The surface covered by the binder belongs to a bacterial DUF1801 domain-containing protein, and the sequence shown may be only one domain of it. Most of that surface is helical and studded with charge, acidic and basic side chains alternating around a small greasy patch. Beside it runs a loop with a proline and several more acids. The binder is a nanobody, a single antibody domain that reaches its target through three loops, CDR1, CDR2 and CDR3.

Target sequence: MQRKLDSPEAYRKAVPEHQKELFEKVRAAIFEAVPEIEEINEFGMLGYPGLANLAAQKHHVSLYVLPEILAKHKDRFPGTSCGKSCLRFKKADQADSEKLVKLLKEVRKTRLARE

Starting nanobody: QVQLQESGGGLVQPGGSLRLSCAASGSIREIVLMGWYRQTPGNQRELVATIILGRIIRYADSLKGRFTISRENAENTVYLQMNSLKPEDTAIYYCKYLAFRNPRRVAEYWGQGTQVTVSS

Modelled complex:
Amino acid sequence: MQRKLDSPEAYRKAVPEHQKELFEKVRAAIFEAVPEIEEINEFGMLGYPGLANLAAQKHHVSLYVLPEILAKHKDRFPGTSCGKSCLRFKKADQADSEKLVKLLKEVRKTRLARE
Amino acid sequence: QVQLQESGGGLVQPGGSLRLSCAASGSIREIVLMGWYRQTPGNQRELVATIILGRIIRYADSLKGRFTISRENAENTVYLQMNSLKPEDTAIYYCKYLAFRNPRRVAEYWGQGTQVTVSS
């Protein structure tokens, strides 16, 4: 269950220990892809305006991204559950850093082109 | 505010070893990622290795097995052990940290670079 928290730091501290490595691996890929991106709280999770949302949920970590870009990349993450707008990771080895960075850079590029 | 300084580069014969280190100074907030990159003339910097949380490690595929990244948690220092060096490893080696510069934003910090030359 997502919780309403006052800051990104508070959200990160509330992530359960068993999910910490997976969560921080996905989060690091966000900053690796767009180093100056802002991190905020929104929708009861972490938000990265114009790029992504990130949540630690009971049994997985969810990365929310632009659906049309996700559709192009979903086959690169075998073993993950994939909704319309999110990838759901259960294990750190499912969250390949190079593939995540590539996906996130394409999201950023697409969003900047529409501005 | 954060300044990075690499050391340990130099001239070495093929098959030799070097250990690079990168020390961070200044007021250091949460570090998201530490890493090593290298650059040859006319090319972009390329990944060598990264480390997250002191234990999640990624290497460039071609360098796996010869290079080892490690971290000294107490001193915010990252190391690169380079073994079985080849002439094609000749490059300027840069350390990179991704660290918060304020509570909401991460910044990229780069060192000045250290030259590694592998030549007889």

Numbers run sequentially along each chain as shown, not by an antibody scheme. Structures and binding outcomes alike were computed, and no binding was measured.

In the starting model, CDR1 placed binder E30 between target R12 and R27, with V32 against target A28 and F31. In CDR2, I52 met A28, L53 met E24, R55 paired with E21, and R58 paired with E32. CDR3 covered the rest: L98 and F100 lay on F31, while R101, R104 and R105 faced the acidic loop at E36 to E39. Each design below changed the running best, which at first was this starting nanobody.

## Design 1: R105→Y

The mutation R105→Y, in CDR3, is expected to make a weaker binder, so the starting nanobody remained the running best. R105 had used its side chain to hydrogen-bond the backbone of target E36 and to form a salt bridge with E38. Y105 kept only a touch on E38, and neighboring R104 lost some of its own contact there. Tyrosine has no positive charge to offer an acid, which probably explains much of the loss.

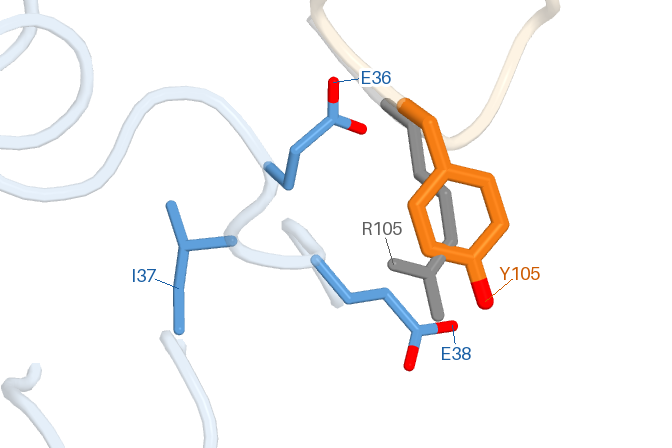
Close-up of R105→Y, with the old side chain in gray, the new one in orange and target residues E36, I37 and E38 in blue. The close-ups each come from a single predicted structure, whose polar contacts are dashed; only those that persist from model to model count as bonds in the text.

## Design 2: E108→L

At the far end of CDR3, E108→L gave a design predicted to bind less well than the running best, and it was not carried forward. E108 had rested against target P35. The model did not place L108 reliably, so its new surroundings cannot be read. A greasy leucine beside a proline sounds reasonable on paper, and the contacts do not explain the drop.

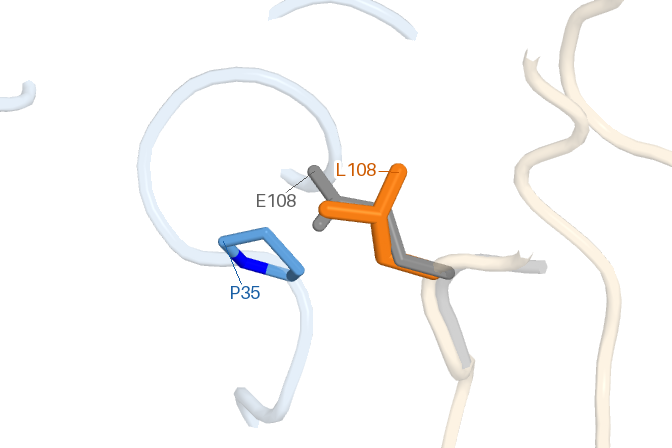
Close-up of E108→L beside target P35.

## Design 3: R55→F + F100→M + V106→I

This design combined R55→F in CDR2 with F100→M and V106→I in CDR3, and it is expected to be a far weaker binder. The running best stood. Before the change, R55 paired with target E21, F100 covered R27 and F31, and V106 also touched F31. None of the three replacements was placed with confidence. Phenylalanine cannot replace arginine's charge opposite E21, but the mutations came together, so the blame cannot be divided among them.

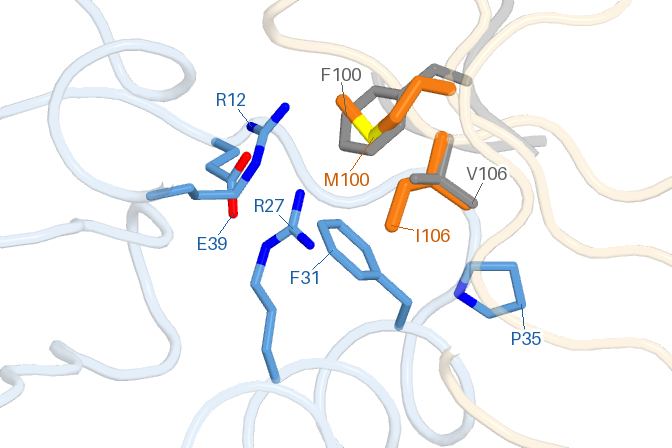
Close-up of V106→I and F100→M, the variant laid onto the earlier design's pose, with target residues R12, R27, F31, P35 and E39.

## Design 4: V106→G

V106→G, a single mutation in CDR3, is expected to yield a stronger binder, and it became the new running best. The valine's contact with target F31 disappeared. In its place, the backbone of G106 hydrogen-bonded the backbone of I37, and that of A107 did the same with P35. L98 now reached P35 and F100 reached E39. With no side chain in the way, glycine may have let this stretch settle closer to the target loop.

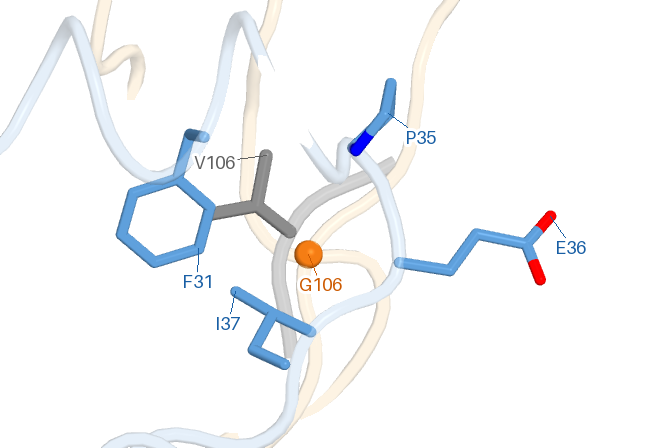
Close-up of V106→G with target residues F31, P35, E36 and I37.

## Design 5: L98→I

Changing L98→I in CDR3 led to a predicted binder far weaker than the running best, which was kept. L98 had lain across target F31, E32 and P35, a mostly greasy spot. The position of I98 was uncertain in the model. Isoleucine is as greasy as leucine and equal in size, differing only in where it branches, so the contacts give no clear reason for so large a fall.

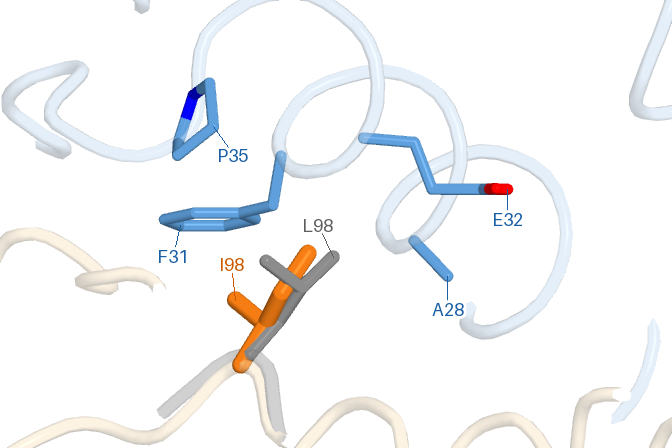
Close-up of L98→I, the variant laid onto the earlier design's pose, with target residues A28, F31, E32 and P35.

## Design 6: R58→K

With R58→K, at the end of CDR2, the design is expected to be a much weaker binder, and the running best did not change. R58 had formed a salt bridge with target E32 while lying along S97 and E98. K58 could not be placed with confidence. Lysine keeps the positive charge, so charge alone was apparently not enough; arginine's larger, flatter head group may have been needed to serve all three neighbors.

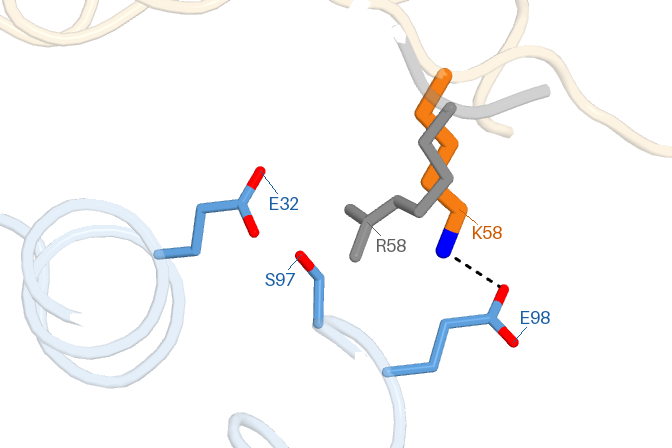
Close-up of R58→K with target residues E32, S97 and E98.

## Design 7: I52→M

I52→M, in the middle of CDR2, is also predicted to weaken binding greatly, and it was dropped. M52 still touched target A28, as I52 had, and L53 gained a contact there too. The losses lay around it: V32 and L98 both came away from F31, and I56 from E21. Methionine is longer and more flexible than isoleucine, and it may have disturbed its neighbors rather than failed in its own contact.

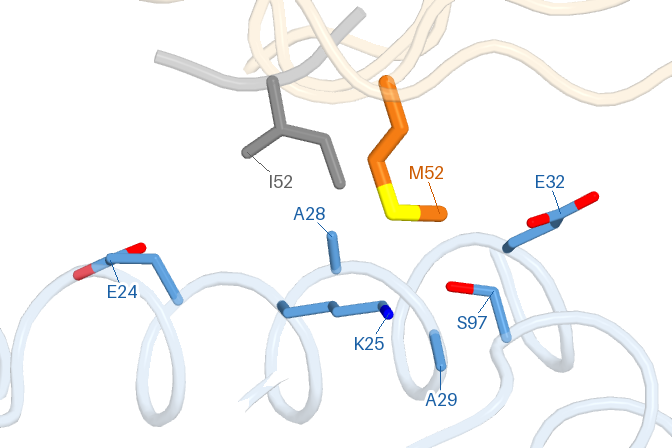
Close-up of I52→M with target residues E24, K25, A28, A29, E32 and S97.

## Design 8: L98→F

The mutation L98→F returned to the CDR3 position facing target F31, E32 and P35. The resulting design is expected to bind far more weakly than the running best, which again stood. The model gave no dependable placement for F98, so no replacement contacts can be described. Phenylalanine's bulk may have been too much for this spot, although the failure of the equally sized isoleucine in the same setting shows that size cannot be the whole account.

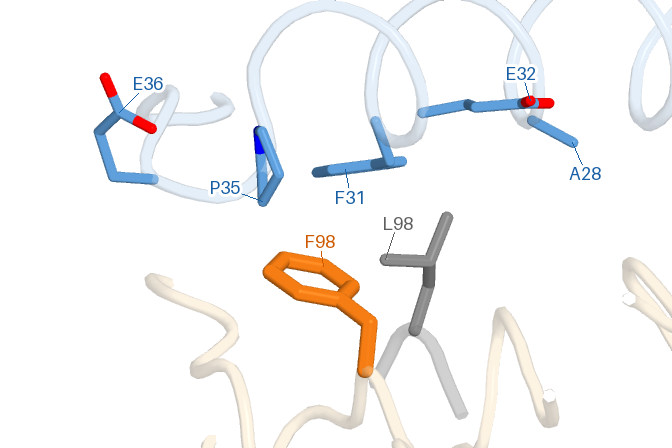
Close-up of L98→F with target residues A28, F31, E32, P35 and E36.

## Design 9: R58→T

R58→T is expected to leave a far weaker binder, and the running best was retained. T58 held no lasting contact with the target, so the salt bridge to E32 and the contacts with S97 and E98 were gone. CDR3 suffered as well: F100 left E39, and the backbone hydrogen bonds from G106 to I37 and from A107 to P35 were lost. Threonine is short and uncharged, so it could not pair with E32 as arginine had.

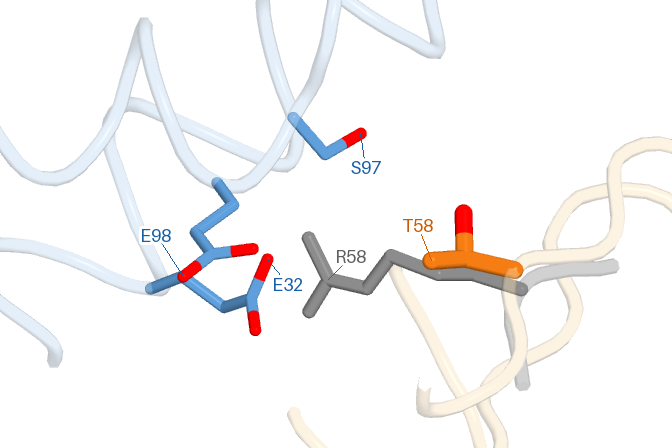
Close-up of R58→T with target residues E32, S97 and E98.

## Design 10: I52→L

For I52→L, the prediction was a much weaker binder than the running best, and the mutation was not kept. I52 had sat against the small target residue A28. L52 was not confidently positioned. Leucine matches isoleucine in size and greasiness, so a difference in shape is the only simple candidate, and the known contacts do not confirm it.

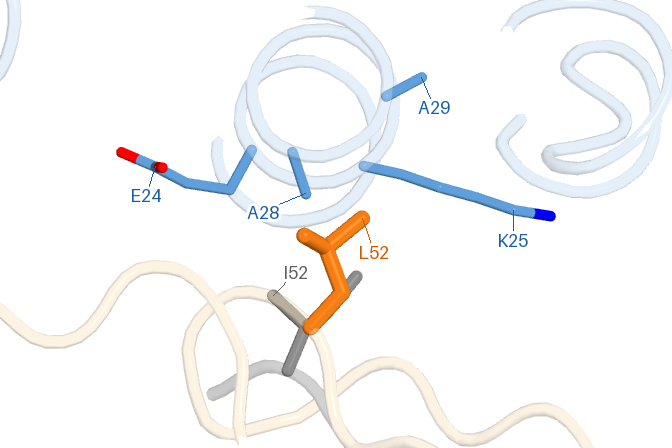
Close-up of I52→L, the variant laid onto the earlier design's pose, with target residues E24, K25, A28 and A29.

## Design 11: L33→Y + F100→M + R101→L

L33→Y in CDR1, joined by F100→M and R101→L in CDR3, made a design expected to be a weaker binder. The running best was unchanged. Y33 stayed against target E32, just as L33 had. M100 kept F31 but lost R27 and E39, L101 had no steady partner where R101 had paired with E36, and L98 came away from E32. Swapping a charged arginine for leucine plausibly hurt beside an acid, but the separate effects cannot be told apart.

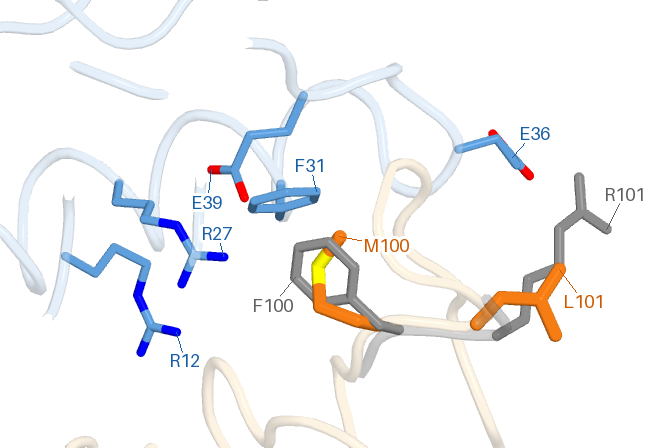
Close-up of F100→M and R101→L with target residues R12, R27, F31, E36 and E39.

## Design 12: F100→H

F100→H, a lone mutation in CDR3, is predicted to cost a great deal of binding strength, so the running best survived. F100 had spread over target F31 and the flanking R27 and E39. H100 had no reliable position in the model. Histidine is also a ring, but it is smaller and more polar, which probably suits the greasy face of F31 less well.

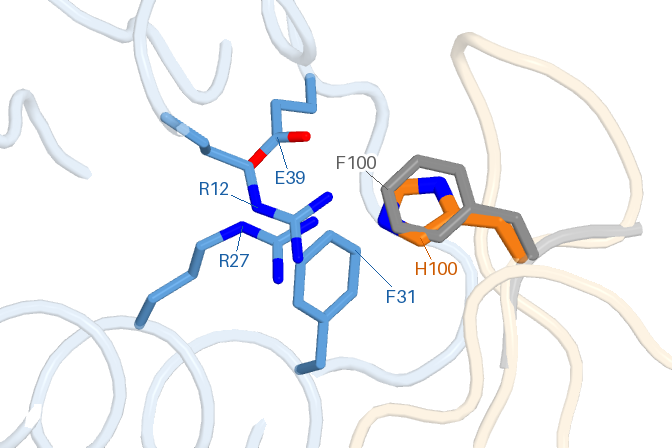
Close-up of F100→H with target residues R12, R27, F31 and E39.

## Design 13: L53→A

Trimming CDR2 with L53→A gave a design expected to be a stronger binder than the one before it, and it took over as the running best. A53 still touched target E24, as L53 had, so the listed contact did not change. Leucine's greasy bulk had little to gain beside a charged glutamate, and removing it may have cost nothing there. The contacts do not show where the improvement came from.

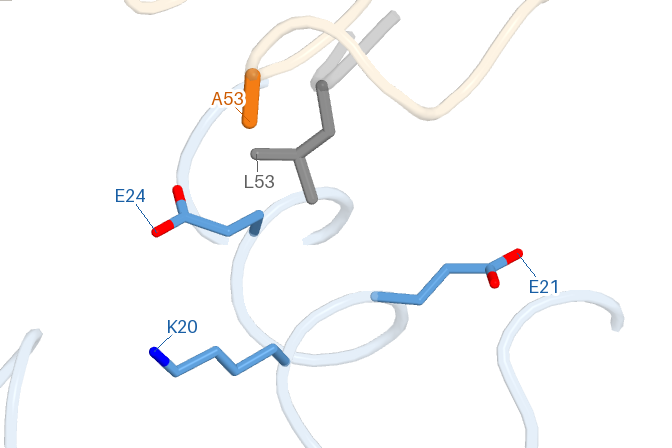
Close-up of L53→A with target residues K20, E21 and E24.

## Design 14: G54→Y

Next door in CDR2, G54→Y is expected to produce a weaker binder, and the running best kept its glycine. G54 had made no steady contact with the target, and Y54 made none either. Meanwhile A53 lost its touch on E24. A large side chain that finds no partner may simply have got in the way of its neighbor.

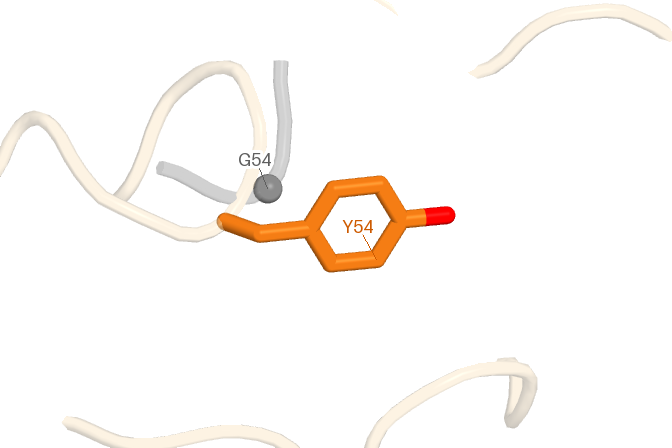
Close-up of G54→Y, with no target residue close enough to be drawn.

## Design 15: G54→Y + R55→G + L98→I

Here G54→Y and R55→G in CDR2 were joined by L98→I in CDR3, and the design is expected to be a stronger binder; it became the running best. Y54 now lay against target K20, E21 and E24, while G55 gave up the salt bridge R55 had made with E17. I98 held the same three neighbors as L98, and A53 lost E24. Glycine at 55 may have given the tyrosine room, but R55→G was never tried alone, so the gain belongs to the set.

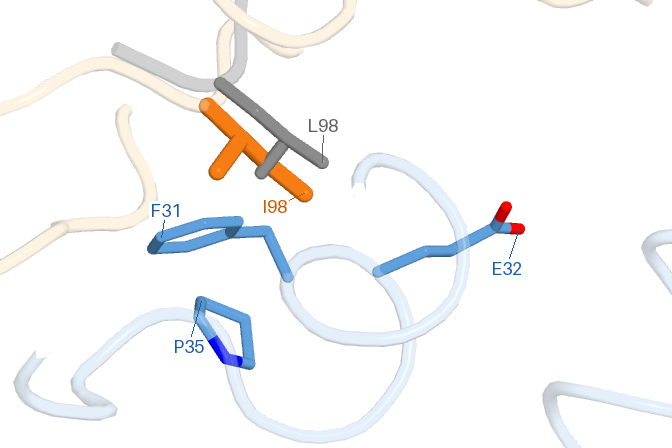
Close-up of L98→I with target residues F31, E32 and P35.

## Design 16: E30→D + R58→N + G106→L

One mutation in each loop, E30→D, R58→N and G106→L, together gave a design predicted to be a far weaker binder, and the running best held. Those positions had supplied the salt bridges from E30 to target R12 and R27, the pairing of R58 with E32, and the backbone hydrogen bond from G106 to I37. None of the new residues was placed reliably. Asparagine carries no charge to pair with E32, a likely part of the problem, though the three effects remain tangled.

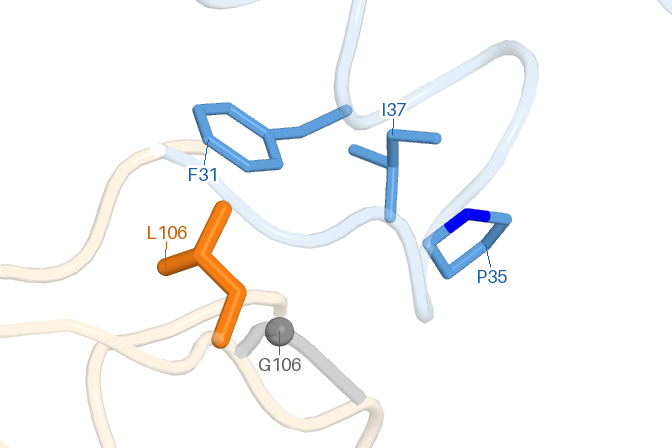
Close-up of G106→L with target residues F31, P35 and I37.

## Design 17: Y54→W + R58→Y + F100→Y

Three aromatic replacements, Y54→W and R58→Y in CDR2 and F100→Y in CDR3, made a design expected to bind far less strongly than the running best, which was left as it was. Y54 had covered K20, E21 and E24, R58 had paired with E32, and F100 had lain on R27, F31 and E39. All three new side chains were uncertainly placed. Tyrosine at 58 lacks arginine's charge, but no single mutation can be held responsible.

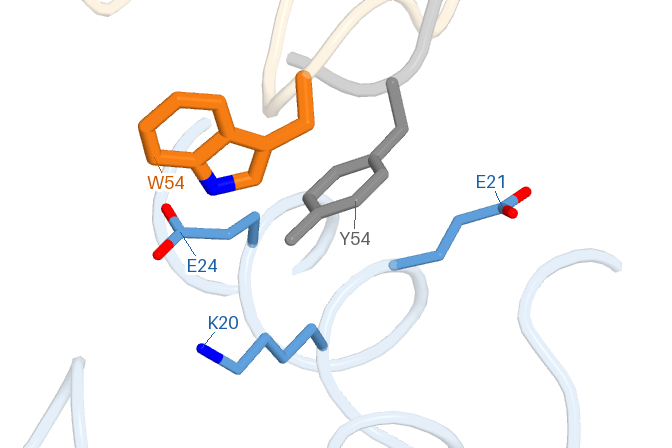
Close-up of Y54→W, the variant laid onto the earlier design's pose, with target residues K20, E21 and E24.

## The overall best

The best design overall was the one from Design 15. It differed from the starting nanobody by L53→A, G54→Y, R55→G, L98→I and V106→G, and is expected to be a far stronger binder.

Final nanobody: QVQLQESGGGLVQPGGSLRLSCAASGSIREIVLMGWYRQTPGNQRELVATIIAYGIIRYADSLKGRFTISRENAENTVYLQMNSLKPEDTAIYYCKYIAFRNPRRGAEYWGQGTQVTVSS

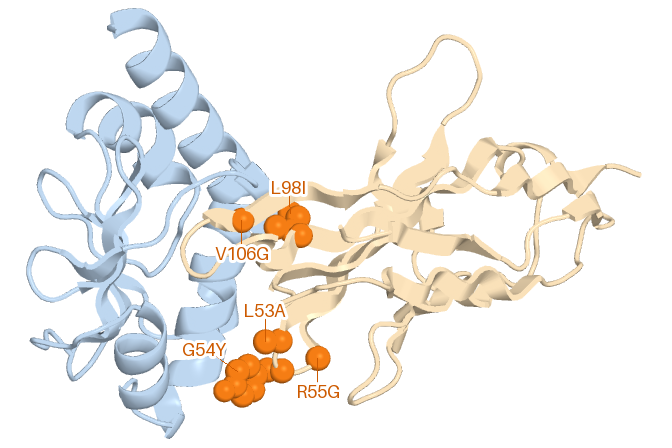
The whole final complex, target in pale blue and binder in pale orange, with the side chains that differ from the start as orange spheres.

## What this target wants from a binder

The predictions favor a binder that answers the target's charges and fits closely around F31. Position 58 called for arginine opposite E32: lysine and threonine each failed badly alone, and designs with asparagine or tyrosine there failed in company. Arginine at 105 suited E36 and E38 better than tyrosine did. E30, between R12 and R27, and R104, at E38 and E39, looked well matched, but E30 was changed only within a group and R104 never.

In the greasy center, the predictions favor isoleucine at 52, against A28, over methionine or leucine, and phenylalanine at 100, against F31, over histidine. Methionine and tyrosine at 100 appeared only in weaker combinations. Position 98 needed a greasy side chain of modest size. Phenylalanine failed there, while isoleucine failed in one setting and belonged to a stronger design in another, so the choice between leucine and isoleucine depended on the surroundings.

Along the loop from P35 to I37, glycine at 106 was favored over valine, and its backbone hydrogen bond is the likeliest reason. Glutamate at 108 was preferred to leucine. In CDR2, alanine at 53 beat leucine, and tyrosine at 54 looked useful only alongside glycine at 55 and isoleucine at 98. What the predictions advise against is removing the charge at 58 or 105, adding bulk at 98, and assuming that a similar side chain will fit where the original did.